# Mutating a nanobody against a Streptomyces ParB N-terminal domain-containing protein

The target was a ParB N-terminal domain-containing protein from Streptomyces.

Target sequence: MATAVSTPTSTTAAPEEGITQVAVLDAALLVRDECNAREHDTEPDEKLITSVKEIGVEEPISVRPRPDGTYGVFKGWRRAQAAQVANAAADAEGRPVRTVKAYVREDLVGRDGWTRFLSLVENDHREA

Starting nanobody, numbered sequentially rather than by an antibody scheme: EVQLVESGGGLVQAGGSLRLSCVASGITLSGNRLAWYRQPPGNERDWVATIVGSATNYADSVKGRFTVSRDNAKNTLYLQMNSLEPEDTATYYCWDFNNDIWGQGTLVTVSS

All structures and binding effects described here were inferred by computation, and none was measured.

## Round 1: G53R, N57P and N98D

We begin with G53R and N57P in the binder's CDR2, together with N98D in CDR3. This variant ranked far worse than the starting design, which remained our template, meaning the best design so far.

N57 had formed a hydrogen bond to the backbone of target G69, while G53 and N98 had no steady contact. Proline cannot donate that bond, but the variant could not be placed reliably on the target, and we cannot tell which mutation was responsible.

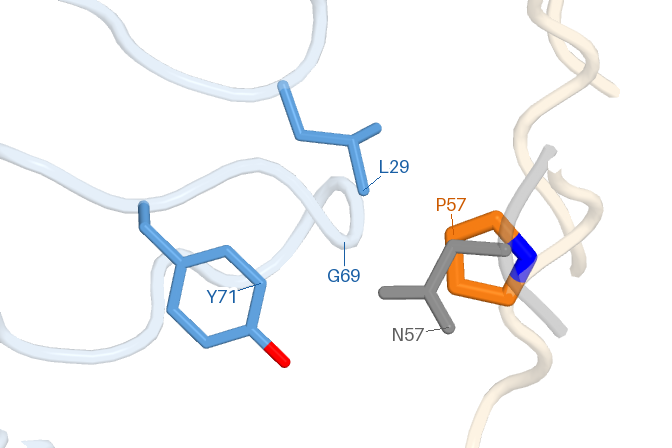
N57P is shown with target L29, G69 and Y71, with the old side chain gray, the new one orange and target residues blue. The close-ups each come from a single predicted structure, whose polar contacts are dashed; the text goes by what most predictions agree on, which may be fewer bonds.

## Round 2: T56R

Next came T56R, alone in CDR2, and it was predicted to be strongly deleterious. The threonine had only grazed target D26 and L29. An arginine near an aspartate may sound attractive, yet no dependable binding pose emerged. Such faint contacts do not explain so large a loss, and we kept the template.

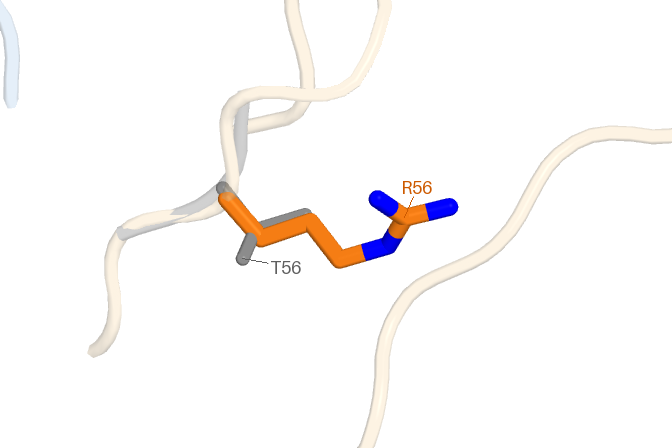
T56R is laid onto the template's pose, with no target residue close enough to be drawn.

## Round 3: A55K

With A55K, one position earlier in CDR2, the modelled interaction got much weaker. The alanine had rested against target D26 and L29, and with lysine the binder's placement became uncertain. Perhaps this spot suited a compact side chain, and a possible charge pair with D26 could not make up for the extra length. Alanine stayed.

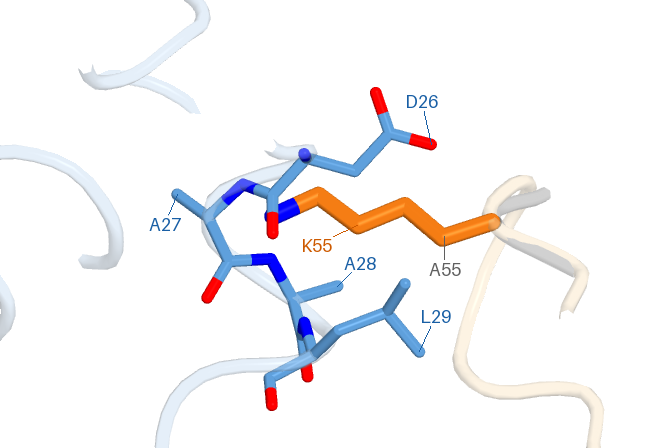
A55K is laid onto the template's pose beside target D26, A27, A28 and L29.

## Round 4: R33K, A55L and T56D

Combining R33K in CDR1 with A55L and T56D gave what was expected to be a much weaker binder. R33 had brushed target L30, V31 and T70, and lysine preserved its charge. Leucine, however, added bulk where A55 met target D26 and L29, and aspartate put a negative charge near D26. Either could have hurt, but there was no trustworthy complex to inspect, and none of these mutations was kept.

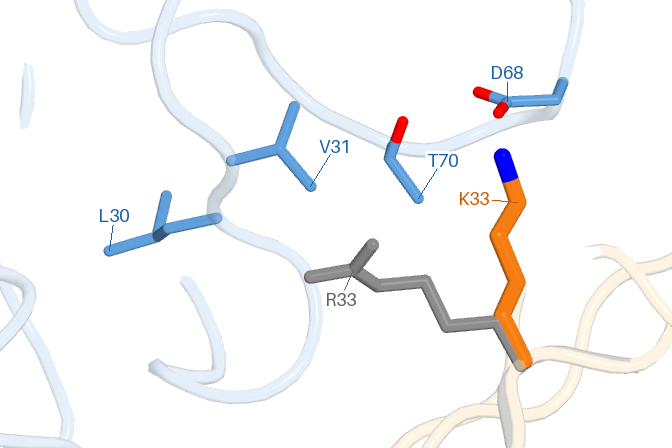
R33K is laid onto the template's pose among target L30, V31, D68 and T70.

## Round 5: T28S

T28S, in the binder's CDR1, was predicted to be neutral. Neither threonine nor serine made steady contact with the target, so removing a methyl group here plausibly had little to disturb. The template did not change.

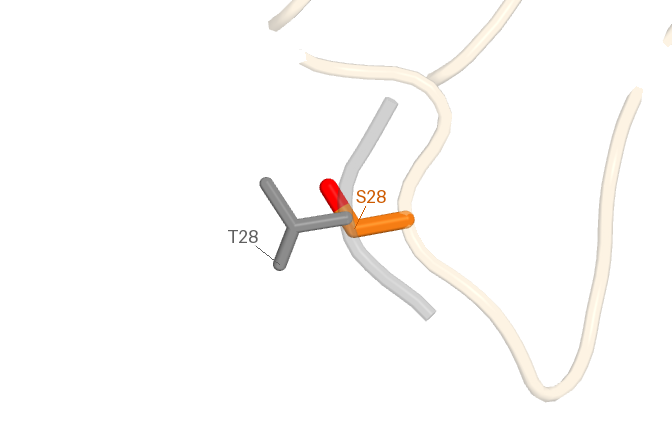
T28S is shown in close-up, with no target residue near enough to be drawn.

## Round 6: V52T, N57D and F97E

V52T and N57D in CDR2, joined by F97E in CDR3, ranked far below the template and were dropped. V52 had leaned on target A28, and threonine made that greasy contact more polar. Aspartate lacked the amide donor with which N57 could bond to the G69 backbone. Glutamate brought an acid to where F97 had skimmed the target's acidic D68. All are plausible costs, but the variant had no clear pose to tell them apart.

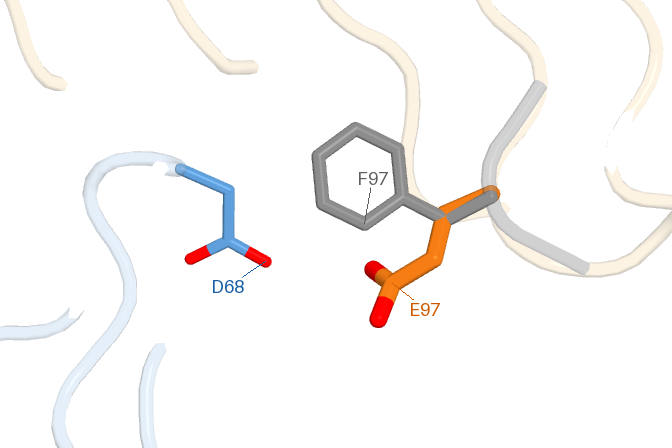
F97E is laid onto the template's pose next to target D68.

## Round 7: R33H, V52I and F97E

Here F97E came with R33H and V52I, and the set was predicted to be very harmful. Histidine shortened the side chain that had reached toward target L30, V31 and T70, while isoleucine enlarged the one against A28. Again the binder found no convincing position, and the template stood. Repulsion between E97 and target D68 would fit both this round and the previous one, although F97E was never tested alone.

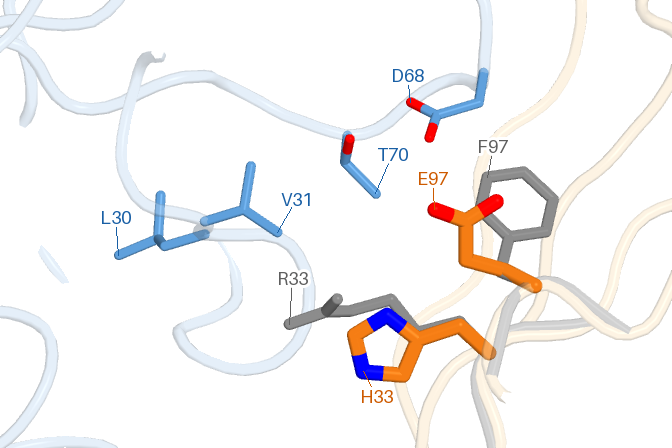
R33H and F97E are laid onto the template's pose with target L30, V31, D68 and T70.

## Round 8: R33P, T50S and N57R

The modelled interaction weakened sharply with R33P, T50S and N57R, so none was carried forward. T50, in CDR2, had hydrogen-bonded to the backbone of target D68, and N57 to that of neighboring G69. Serine retains a hydroxyl, but arginine has a very different reach from asparagine, and proline might have distorted CDR1. With the new pose unresolved, these remain guesses.

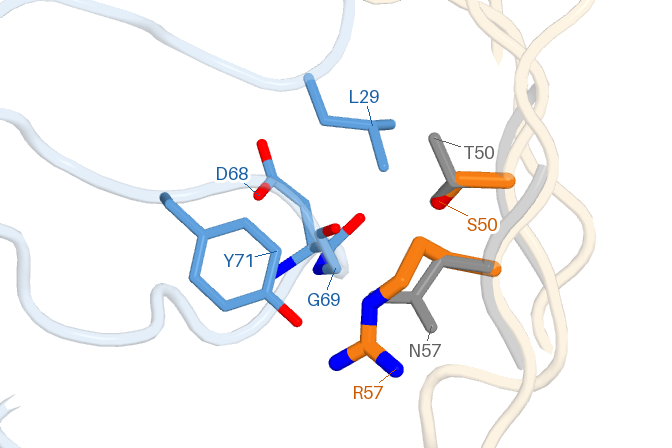
N57R and T50S are laid onto the template's pose near target L29, D68, G69 and Y71.

## Round 9: V52F

V52F on its own was expected to make a far weaker binder. Valine had sat against A28, in a helical stretch of the target, whereas the phenylalanine variant could not be positioned with confidence. Both side chains are hydrophobic, so size or shape was the likelier problem. We stayed with valine.

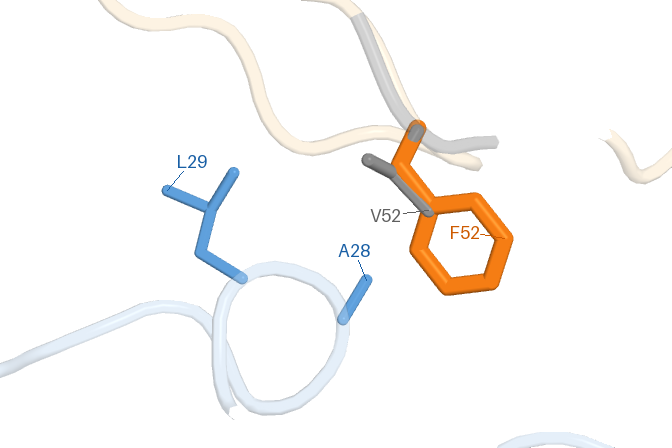
V52F is laid onto the template's pose beside target A28 and L29.

## Round 10: N57L

Another single mutation, N57L, ranked much worse and was set aside. Leucine is about the size of asparagine, but its side chain cannot hydrogen-bond to the backbone of target G69, and no reliable complex was obtained. In this template, the bond may have mattered, or leucine may simply have fitted poorly.

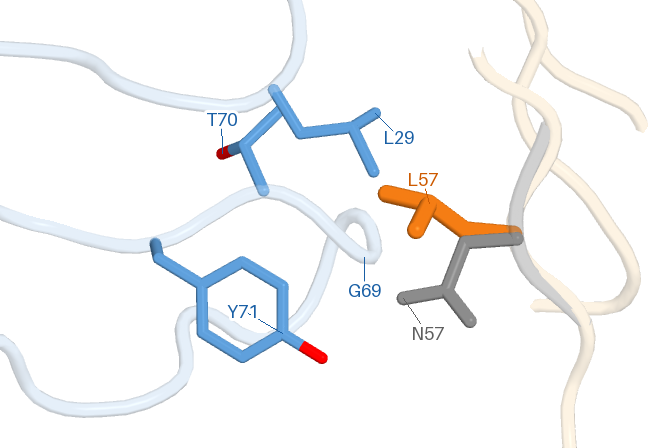
N57L is laid onto the template's pose with target L29, G69, T70 and Y71.

## Round 11: A55L, T56I and N57D

Changing three consecutive CDR2 residues, through A55L, T56I and N57D, was predicted to be highly deleterious. Larger hydrophobic groups replaced the residues facing target D26 and L29, and an acid replaced the hydrogen-bond partner of G69. The pose became uncertain. Crowding at binder position 55 would agree with the earlier rounds, though it was not isolated here. The template was unchanged.

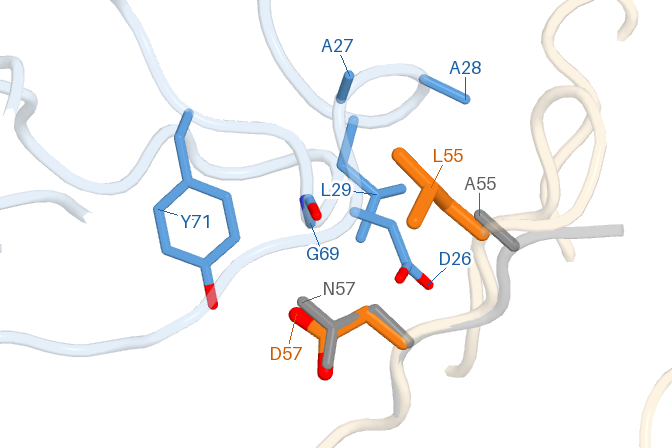
N57D and A55L are laid onto the template's pose near target D26, A27, A28, L29, G69 and Y71.

## Round 12: V52M, T56K and F97P

V52M, T56K and F97P together made the modelled interaction far weaker, and all were discarded. The original residues had met target A28, the D26 and L29 patch, and D68, respectively, the latter two only lightly. The variant had no credible pose. Methionine and lysine echoed the earlier large substitutions at positions 52 and 56, and proline may also have strained CDR3.

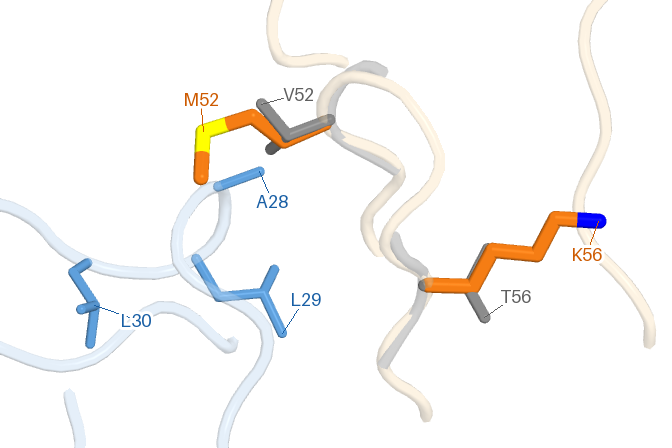
V52M and T56K are laid onto the template's pose beside target A28, L29 and L30.

## Round 13: F97G

F97G, alone in CDR3, was predicted to be beneficial, and it gave us a new template. The phenylalanine had only skimmed target D68, and glycine made no steady contact at all. Elsewhere, though, the binder's W95 now lay against D68, and R33 formed a salt bridge with that same aspartate.

So the gain probably came indirectly. Removing the ring, or freeing the backbone, may have let neighboring side chains close around this target loop.

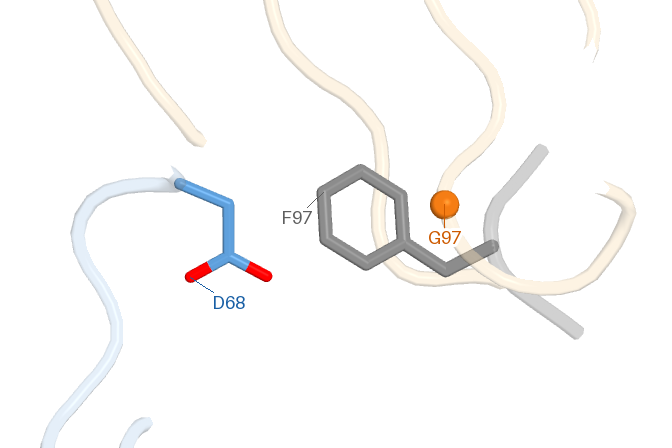
F97G is shown in close-up with target D68.

## Round 14: R33D, A55I and T56I

On the G97 template, R33D, A55I and T56I ranked far worse and were not retained. R33 had been touching target T70 and pairing with D68, while lying close to the positively charged R66. Aspartate might suit R66, but it would replace the attraction to D68 with repulsion. The isoleucines also added bulk beside target D26 and L29. No dependable pose emerged to separate these effects.

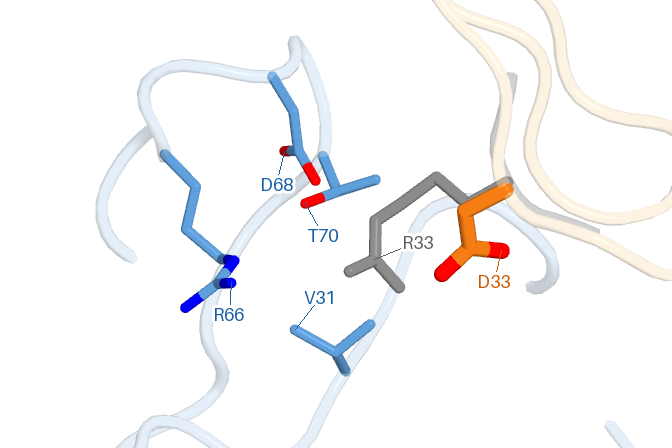
R33D is laid onto the template's pose among target V31, R66, D68 and T70.

## Round 15: T28S, G53R and N57P

T28S, G53R and N57P, added to the G97 template, gave what was expected to be a stronger binder, and all three were carried forward.

Where G53 had made no steady contact, R53 hydrogen-bonded to the backbone of target A28 and L30 and to Q84, and also lay against A28 and Q84. Arginine suits such a site because its long side chain ends in several donors. P57 gave up asparagine's bonds to target G69 and Y71 and rested on the hydrophobic L29 instead. The binder's S28 stayed out of contact.

The surroundings shifted too. R33 gained contact with target V31 and W47 with P67, while V52 lost A28 and A55 lost D26. R53 is a tempting explanation for the gain, but no variant isolated it.

Now recall that G53R and N57P also appeared in round 1. That variant carried N98D, still had F97 and lacked T28S, so the effect of the pair apparently depended on its context.

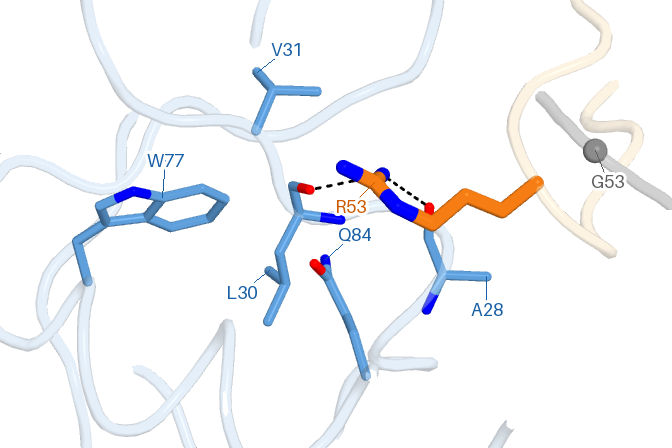
G53R is shown with target A28, L30, V31, W77 and Q84, with the old binder laid onto the new pose.

## Round 16: R33P, R53S and A55F

R33P, R53S and A55F were predicted to be severely harmful, leaving the template as it was. Proline could not maintain R33's salt bridge to target D68, and serine was probably too short to span A28, L30 and Q84 as R53 had. Phenylalanine put a ring where alanine had touched L29. The variant could not be placed reliably, and any of these changes could have contributed.

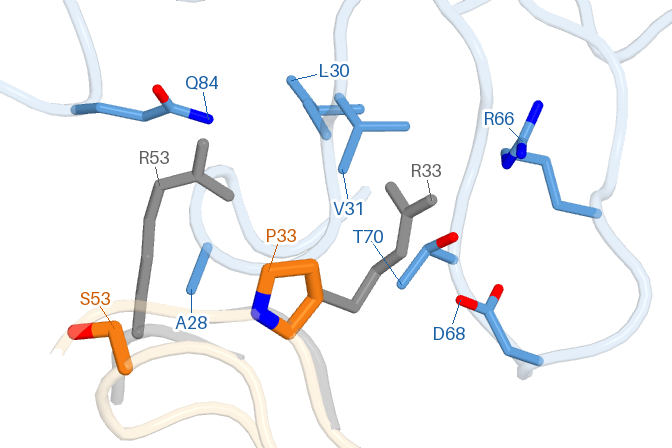
R33P and R53S are laid onto the template's pose with target A28, L30, V31, R66, D68, T70 and Q84.

## Round 17: R53K, A55L and P57Y

With R53K, A55L and P57Y, the modelled interaction became much weaker, and the template again stayed. Lysine kept the charge of R53 but lacked the branched tip that had bonded to target A28, L30 and Q84. Leucine and tyrosine enlarged both small residues resting on L29. With no clear pose, we cannot distinguish lost hydrogen bonds from crowding.

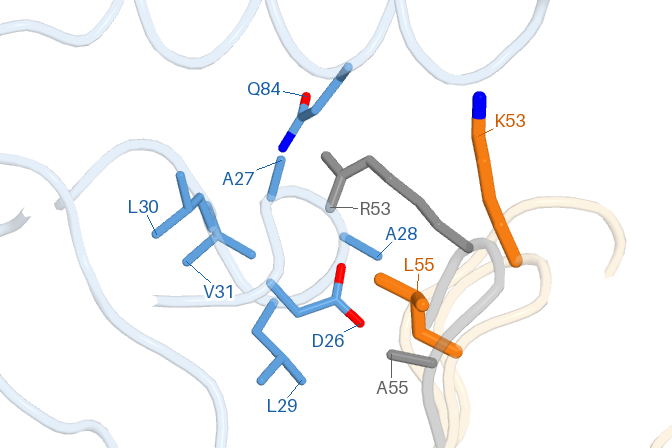
R53K and A55L are laid onto the template's pose near target D26, A27, A28, L29, L30, V31 and Q84.

## What this target wants from a binder

The best design was the one from round 15, carrying T28S, G53R, N57P and F97G. It ranked far better than the start, and its predicted interface was moderately confident.

Final sequence: EVQLVESGGGLVQAGGSLRLSCVASGISLSGNRLAWYRQPPGNERDWVATIVRSATPYADSVKGRFTVSRDNAKNTLYLQMNSLEPEDTATYYCWDGNNDIWGQGTLVTVSS

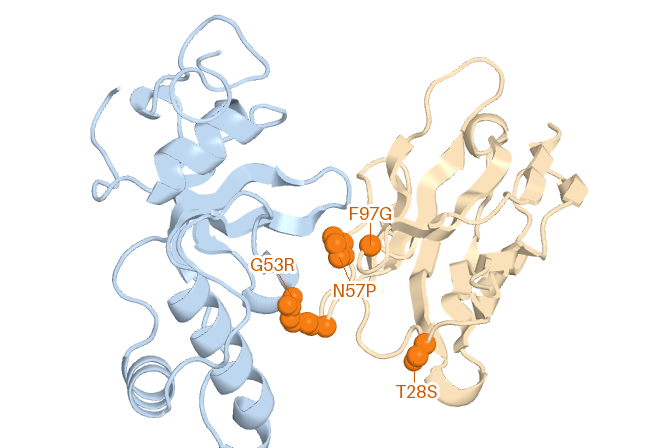
The whole final complex is shown with the target pale blue, the binder pale orange and side chains that differ from the start as orange spheres.

The predictions favored a binder that surrounded the target's D68 loop. R33 supplied a positive charge for the salt bridge, despite the nearby target R66. Framework W47 and CDR2 T50 hydrogen-bonded to the D68 backbone, and the broad rings of W47 and W95 covered the loop. Glycine at binder position 97 was preferred to phenylalanine, the only gain traced to a single mutation.

At the neighboring patch, the predictions favored a long hydrogen-bond donor, R53, reaching target A28, L30 and Q84, with compact A55 and P57 against L29. The support for R53 and P57 came only in combination, on the G97 template.

They argued against bulkier residues at binder positions 52 and 55, arginine at 56 and leucine at 57. Replacing R33 or putting an acid at 97 also looked unfavorable, although those changes always came with others. Overall, the predictions favored arginines where there were polar partners to reach, and small side chains where the surfaces already met.